# Nanobody changes against UPF0734 protein DDB_G0273871/DDB_G0273177

The target was UPF0734 protein DDB_G0273871/DDB_G0273177.

Target sequence: MDSCDYKSYAQALDLVNDKELIEEYKKYHKNVWKEVNEALCSIGIKKMKIFLLGTHLFMYYEARADFDPKIDFQKYTELTPKANEWDNLMRKFQQKISDIPENQLGEWWSPMDLVYDLDWFKQQQ

Starting nanobody sequence: QLQLVESGGGLVQAGGSMRLSCAASRNVKIPEYGWHRQAPGKQRELVAKIKDGDTYYADSVKGRFTISRDNTKNTVYLQMNSLKVEDTAVYYCAAIYGLLGLLYWGQGTQVTVSS

In silico complex, binder last:
Amino acid sequence: MDSCDYKSYAQALDLVNDKELIEEYKKYHKNVWKEVNEALCSIGIKKMKIFLLGTHLFMYYEARADFDPKIDFQKYTELTPKANEWDNLMRKFQQKISDIPENQLGEWWSPMDLVYDLDWFKQQQ
Amino acid sequence: QLQLVESGGGLVQAGGSMRLSCAASRNVKIPEYGWHRQAPGKQRELVAKIKDGDTYYADSVKGRFTISRDNTKNTVYLQMNSLKVEDTAVYYCAAIYGLLGLLYWGQGTQVTVSS
């Protein structure tokens, strides 16, 4: 594993409040399609974890230092038809977070602000 | 990369009509489109959006503007009727696309409504 500085990201999304759809979402993520996994790795994702509390998803990922979500996730979508198929399948289970006003177009996986990093302290040492 | 190219803008007299088009550069499913506008000295505002058959319109354009899409051409339209001088702005196409459903913008097209 190459030793490079990585950037970390956090994004939020909700699941539709339907018990059967929630369980089906979990099942899909226990065995994600190989083509999707390979495409995520190839664009520079080093770690990706999705957590669920109730209907609220939290995604944390780390990627190479020059990663740009707007550019690199487009590259992901272009690598295989399976990426687009996966994206469309996932929309069955997902919904935008309730904080997005009706008068906004609104992104799905909403970026979260980084409000604390212990490394801020360590860098001062 | 996804590119959004607007066309159809220009000069029109008040009371007239104009249709804007926005073509996506890729043959992929685009879940959502929106039209925004920005008048000089003002912030960009959402004018209309469409997701499947569901539409939203800003109060200032309801009944006058219609958003529609042609999935076979990956194109979204904004039909603008009964135009007012207040509708003068740069109009931007926007799309939600990809795994994370991120927001992408076109370059904009000028609409000028003269009295």

Every structure and every effect on binding described here was computed, not measured.

## K29N and L103I

With K to N at position 29 and L to I at position 103, the nanobody was predicted to bind more tightly. In CDR1, N29 hydrogen-bonded to target N88, where lysine had only packed. In CDR3, I103 kept the backbone hydrogen bonds to target K70 and E107 and extended its packing to G106. Either could have helped, and this candidate became the parent for further changes.

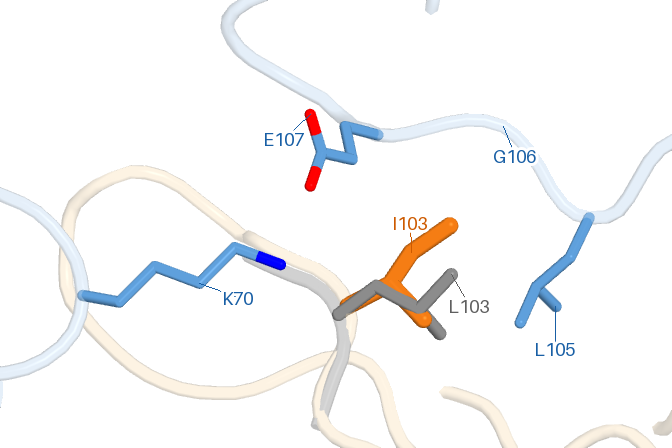
L to I at position 103 beside target K70, L105, G106 and E107, with the old side chain gray, the new one orange and target residues blue. In every panel, a dashed line is a polar contact in that particular model; the text counts only contacts that most of the models share.

## G98W, L100I and G101L

Changing G to W at position 98, L to I at position 100 and G to L at position 101 was expected to reduce affinity greatly. These CDR3 positions lost their backbone hydrogen bonds to target R91, W109 and W108, respectively. Bulky replacements for glycine may have distorted the loop at a cost that new packing could not repay. The parent was kept.

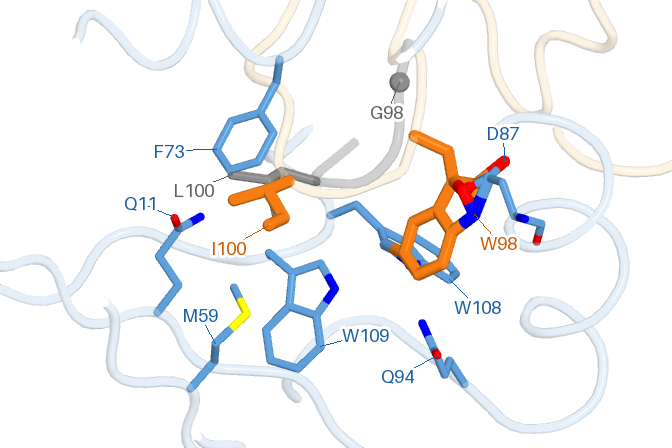
L to I at position 100 and G to W at position 98, with target M59, F73, D87 and W109.

## N29Q, E32L and I103E

Predicted affinity was much lower with N to Q at position 29, E to L at position 32 and I to E at position 103. Q29 still bonded to target N88, but uncharged L32 lost CDR1's salt bridge to target K96. E103 gave up the backbone bonds to target K70 and E107 and put an acid near the latter, probably a poor match. The changes were dropped.

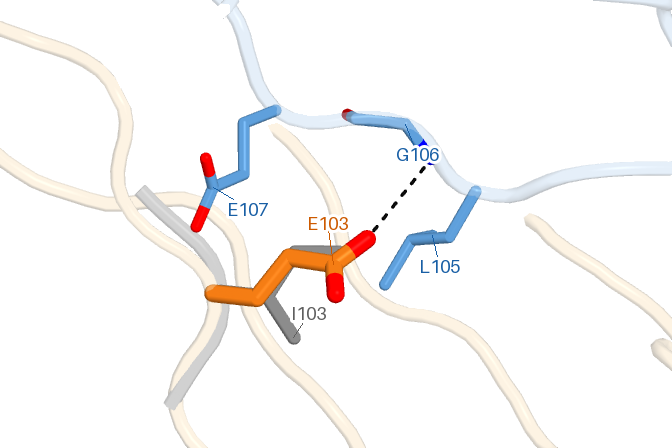
I to E at position 103, with target L105, G106 and E107.

## P31G and L100F

Together, P to G at position 31 and L to F at position 100 left predicted affinity about the same. G31 lost proline's contact with target R91, while the larger F100 reached target M48 and M59 and kept its backbone bond to W109. A loss and a gain may have cancelled, and the parent stayed.

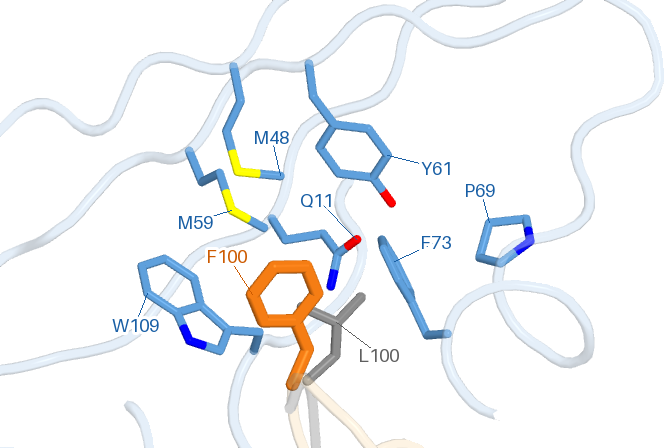
L to F at position 100, with target M48, M59, F73 and W109.

## I96Y and G98N

The candidate with I to Y at position 96 and G to N at position 98 was predicted to bind far more weakly. In the parent, I96 lay against target L105 and W108, and G98's backbone bonded to target R91. The candidate could not be placed reliably on the target, so no new contacts explained the result. It was set aside.

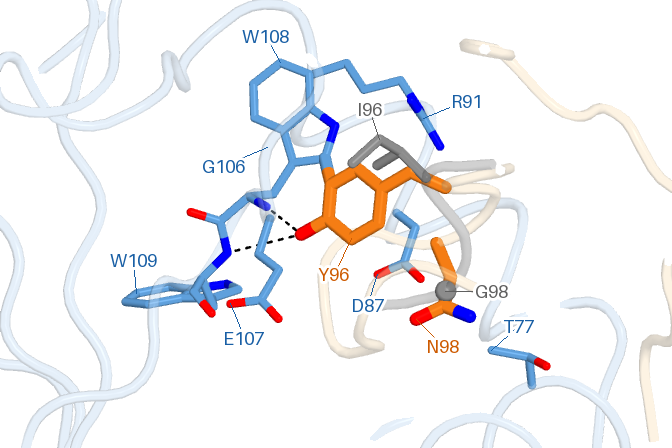
I to Y at position 96 and G to N at position 98, with target D87, R91 and W108.

## L100F and L102K

Pairing L to F at position 100 with L to K at position 102 was predicted to weaken binding. F100 added target M59 and Y61, but K102 lost leucine's packing against target P69 and K70. Since F100 had appeared in a neutral candidate, suspicion fell on the lysine, whose charge may have been unwelcome near target K70. Neither change was retained.

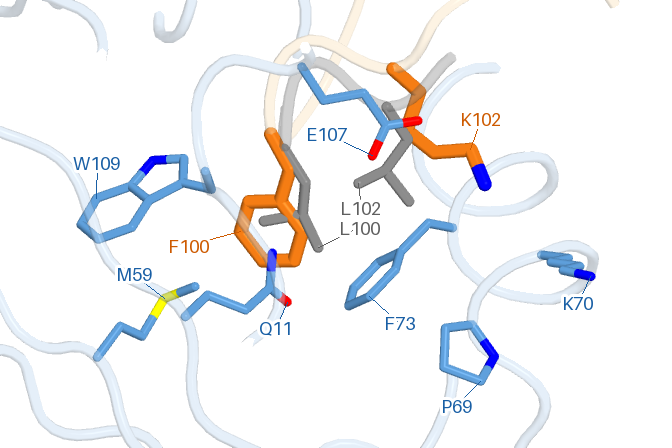
L to F at position 100 and L to K at position 102, with target M59, K70, F73 and E107.

## K51T, G101R and L102G

Predicted affinity was lower after K to T at position 51, G to R at position 101 and L to G at position 102. R101 gained a salt bridge to target D87, but T51 in CDR2 no longer reached target W108. G102 shed most of leucine's contact, and neighboring I103 lost its backbone bonds to target K70 and E107. The losses apparently outweighed the gains, leaving the parent in place.

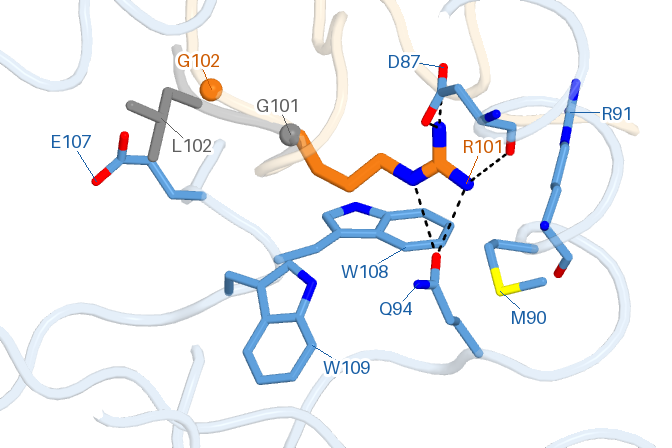
G to R at position 101 and L to G at position 102, with target D87, Q94, E107 and W108.

## I96L and L99F

Changing I to L at position 96 and L to F at position 99 was expected to enhance affinity. L96 met target L105 and W108 as isoleucine had. F99 kept target F73 and Y76 and also reached L40, M48 and M59, suggesting that the ring filled a hydrophobic pocket more fully, although it was not tested alone. This candidate became the parent.

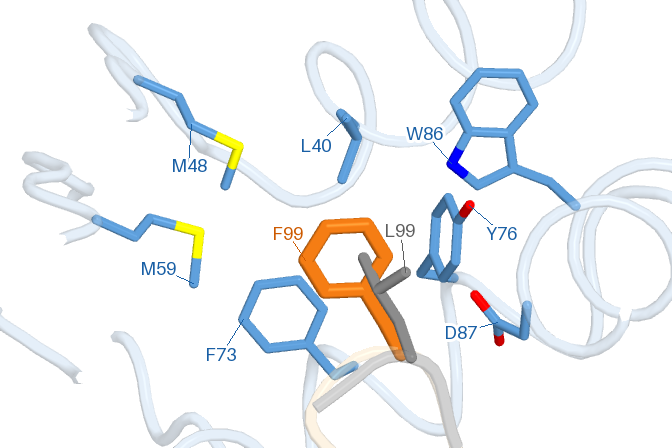
L to F at position 99, with target L40, M48, M59, F73 and Y76.

## N29S, K49R and L96E

The combination of N to S at position 29, K to R at position 49 and L to E at position 96 was predicted to impair binding severely. S29 still bonded to target N88, but R49 in CDR2 lost lysine's hydrogen bonds to the target backbone at E102 and Q104. Binder E96 left target W108 and paired with target K96, while binder E32 lost that same partner. The new salt bridge thus seemed merely to replace an old one, and the candidate was discarded.

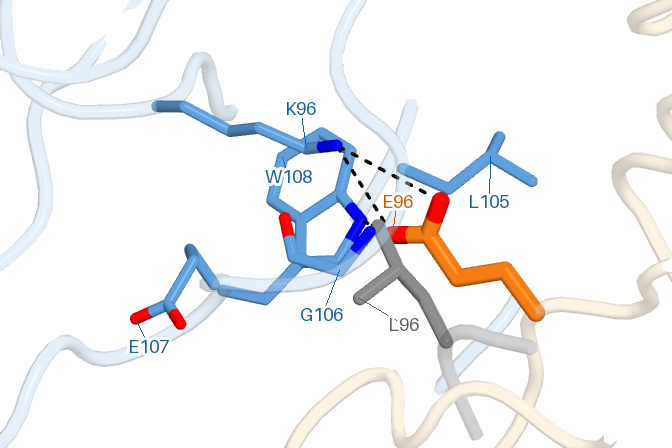
L to E at position 96, with target K96, L105, G106 and W108.

## L96I and I103L

Reverting L to I at position 96 and I to L at position 103 was predicted to weaken binding. I96 added contact with target E107, while L103 lost target G106. These small shifts explained little, but the result implied that at least one of the parent's L96 and I103 contributed, perhaps through its shape. Both stayed.

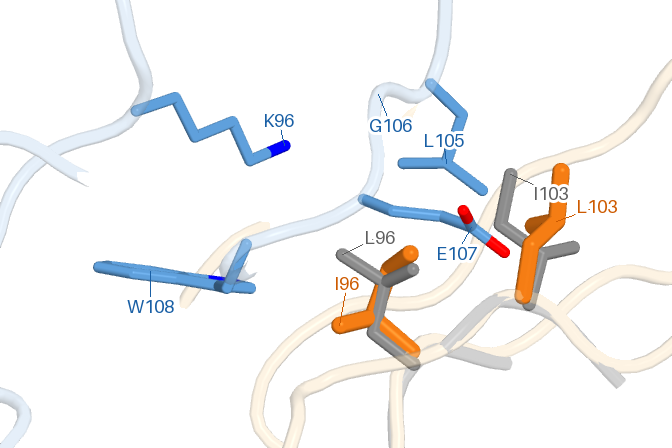
I to L at position 103 and L to I at position 96, with target L105, G106, E107 and W108.

## L96H, G101W and L102D

With L to H at position 96, G to W at position 101 and L to D at position 102, predicted affinity was far lower. H96 lost target L105 and only grazed W108. W101 gained packing against target N88 and R91, while D102 formed a salt bridge to target K70 but sat near the like charge of E107. Lost hydrophobic contact and repulsion plausibly dominated, and the parent was retained.

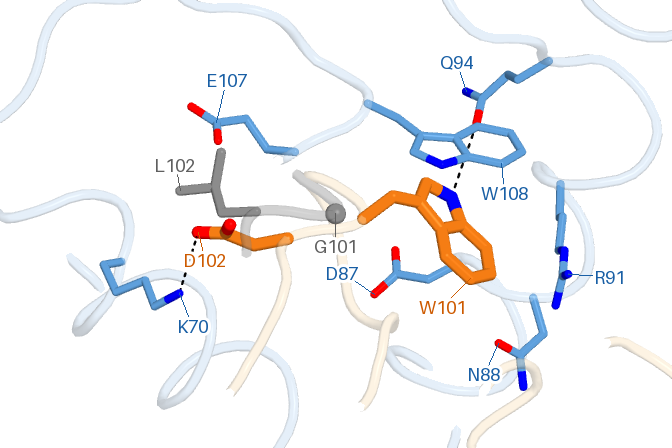
G to W at position 101 and L to D at position 102, with target K70, R91, E107 and W108.

## P31I, K51L and Y56W

A candidate carrying P to I at position 31, K to L at position 51 and Y to W at position 56 was predicted to bind more tightly. I31 rested against target R91 and W108, where the parent's proline had only brushed R91. In CDR2, L51 gave up contact with target W108, and W56 covered target E102 and N103 as tyrosine had. The contacts pointed to I31 without isolating it, and all three changes entered the parent.

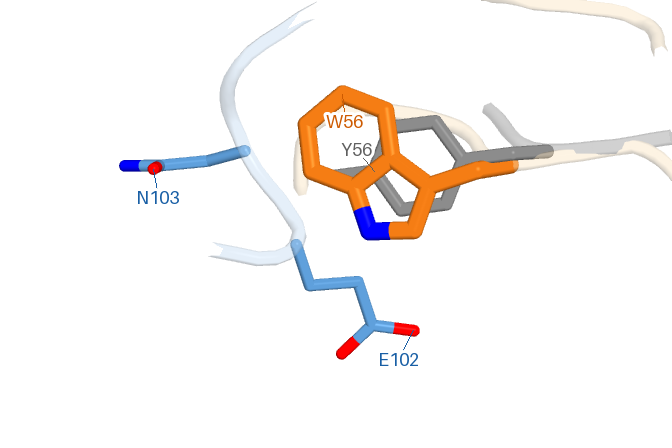
Y to W at position 56, with target E102 and N103.

## F99N and L100W

Changing F to N at position 99 and L to W at position 100 was expected to reduce affinity. Small, polar N99 kept only target D87, losing M48, M59, F73 and Y76. W100 covered much of that hydrophobic surface, but apparently could not stand in for the ring at position 99. The parent stayed.

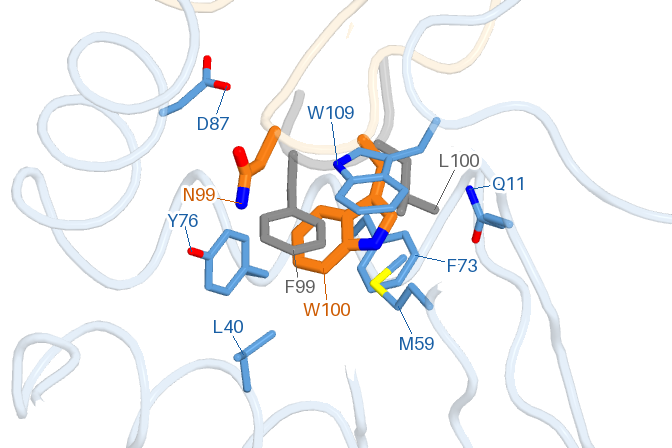
L to W at position 100 and F to N at position 99, with target M59, F73, Y76 and D87.

## Y97N and G98D

The nanobody was predicted to bind more weakly with Y to N at position 97 and G to D at position 98. Y97 had lain across target Q74 and T77, whereas the shorter N97 scarcely reached Q74. D98 exchanged the backbone bond to target R91 for glancing contacts. Either loss could have mattered, and neither change was kept.

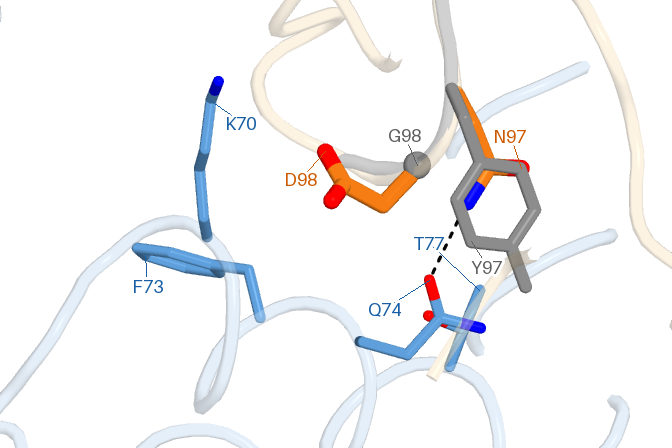
G to D at position 98 and Y to N at position 97, with target F73, Q74 and T77.

## Y97D and G98V

Predicted affinity was much lower with Y to D at position 97 and G to V at position 98. The packing against target Q74 and T77 and the bond to R91 disappeared. Both new residues lay near target W108 instead, and binder F99 lost target M59, suggesting that the loop had shifted. The candidate was dropped.

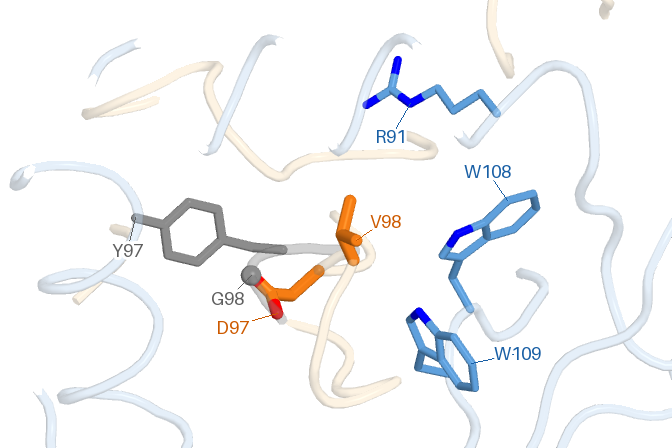
G to V at position 98 and Y to D at position 97 near target R91, W108 and W109, with the parent laid onto the new pose.

## K49Y and W56T

In CDR2, K to Y at position 49 with W to T at position 56 was predicted to impair binding. Y49 kept target L105 but lost the hydrogen bonds to the backbone of E102 and Q104. T56 was probably too small to replace the ring against target E102 and N103. New contacts elsewhere did not appear to compensate, so the parent remained.

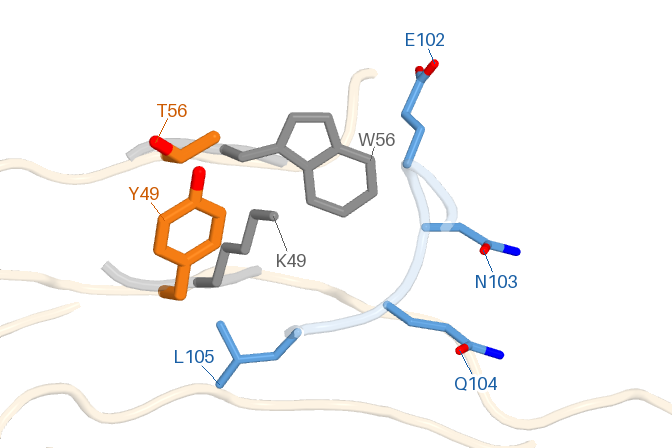
K to Y at position 49 and W to T at position 56, with target E102, N103, Q104 and L105.

## R26G and G98L

Combining R to G at position 26 with G to L at position 98 was expected to reduce affinity. G26 removed CDR1's salt bridge to target E78. L98 traded the backbone bond to target R91 for packing against F73, Q74 and T77, which seemingly did not offset the polar losses. Neither change was carried forward.

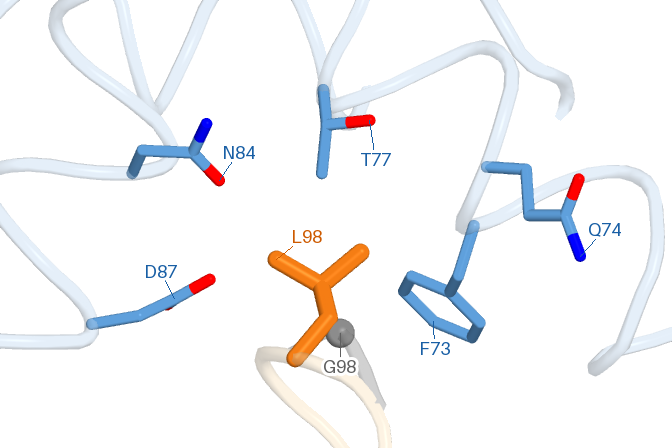
G to L at position 98, with target F73, Q74 and T77.

## I31E and L100Y

The pair I to E at position 31 and L to Y at position 100 was predicted to weaken binding greatly. The contacts did not readily explain this: E31 gained a salt bridge to target R91 and a hydrogen bond to W108, and Y100 added target M59, although binder L96 lost target W108. Burying a charge or a hydroxyl may have been costly. The parent was kept.

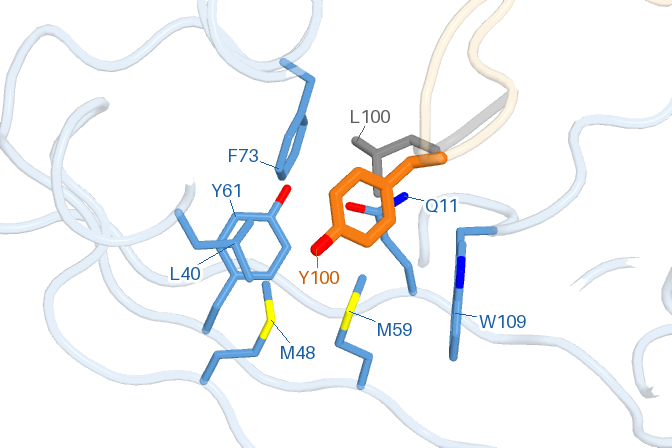
L to Y at position 100, with target M59, F73 and W109.

## The resulting design

The best design carried K to N at position 29, P to I at position 31, K to L at position 51, Y to W at position 56, I to L at position 96, L to F at position 99 and L to I at position 103. Its predicted affinity was far higher than the starting nanobody's, and its interface was modelled with confidence.

Final sequence: QLQLVESGGGLVQAGGSMRLSCAASRNVNIIEYGWHRQAPGKQRELVAKILDGDTWYADSVKGRFTISRDNTKNTVYLQMNSLKVEDTAVYYCAALYGFLGLIYWGQGTQVTVSS

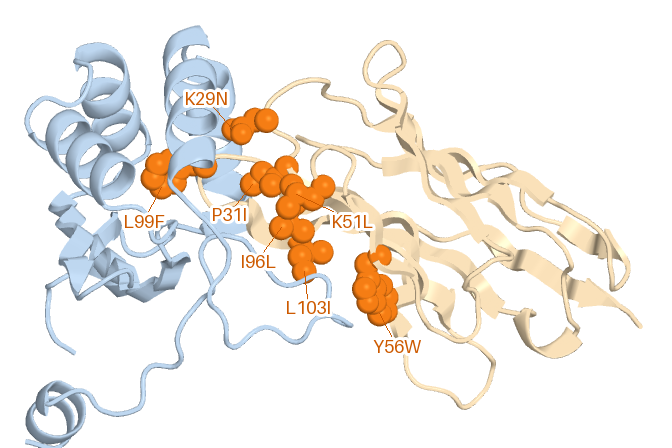
The whole final complex, with the target pale blue, the binder pale orange and side chains that differ from the start as orange spheres.

## What the predictions favored

CDR3 carried much of the interface, and the predictions favored hydrophobic side chains along it. Binder F99 sat against target M48, M59, F73 and Y76, L96 against target L105 and W108, and Y97 against target Q74 and T77. Binder L102 and I103 covered target P69, K70 and L105 to E107. Leucine suited position 100, where phenylalanine also appeared tolerable.

These side chains accompanied backbone hydrogen bonds from binder positions 98, 100, 101 and 103. Every candidate that replaced G98 or G101 had lower predicted affinity, so glycine looked safest, although other changes always came along.

Outside CDR3, the favored design had isoleucine at position 31 against target R91 and W108, lysine at 49 bonding to the target backbone, and an aromatic ring at 56 over target E102 and N103. Binder R26 and E32 formed salt bridges to target E78 and K96, respectively, and N29 supplied a hydrogen bond, in the final model to target D87.

The predictions disfavored candidates that put polar or charged residues at binder positions 96, 97, 99, 102 or 103. New salt bridges did not rescue candidates that sacrificed existing packing or backbone bonds, whereas those with higher predicted affinity extended the packing and left the CDR3 backbone bonds largely intact.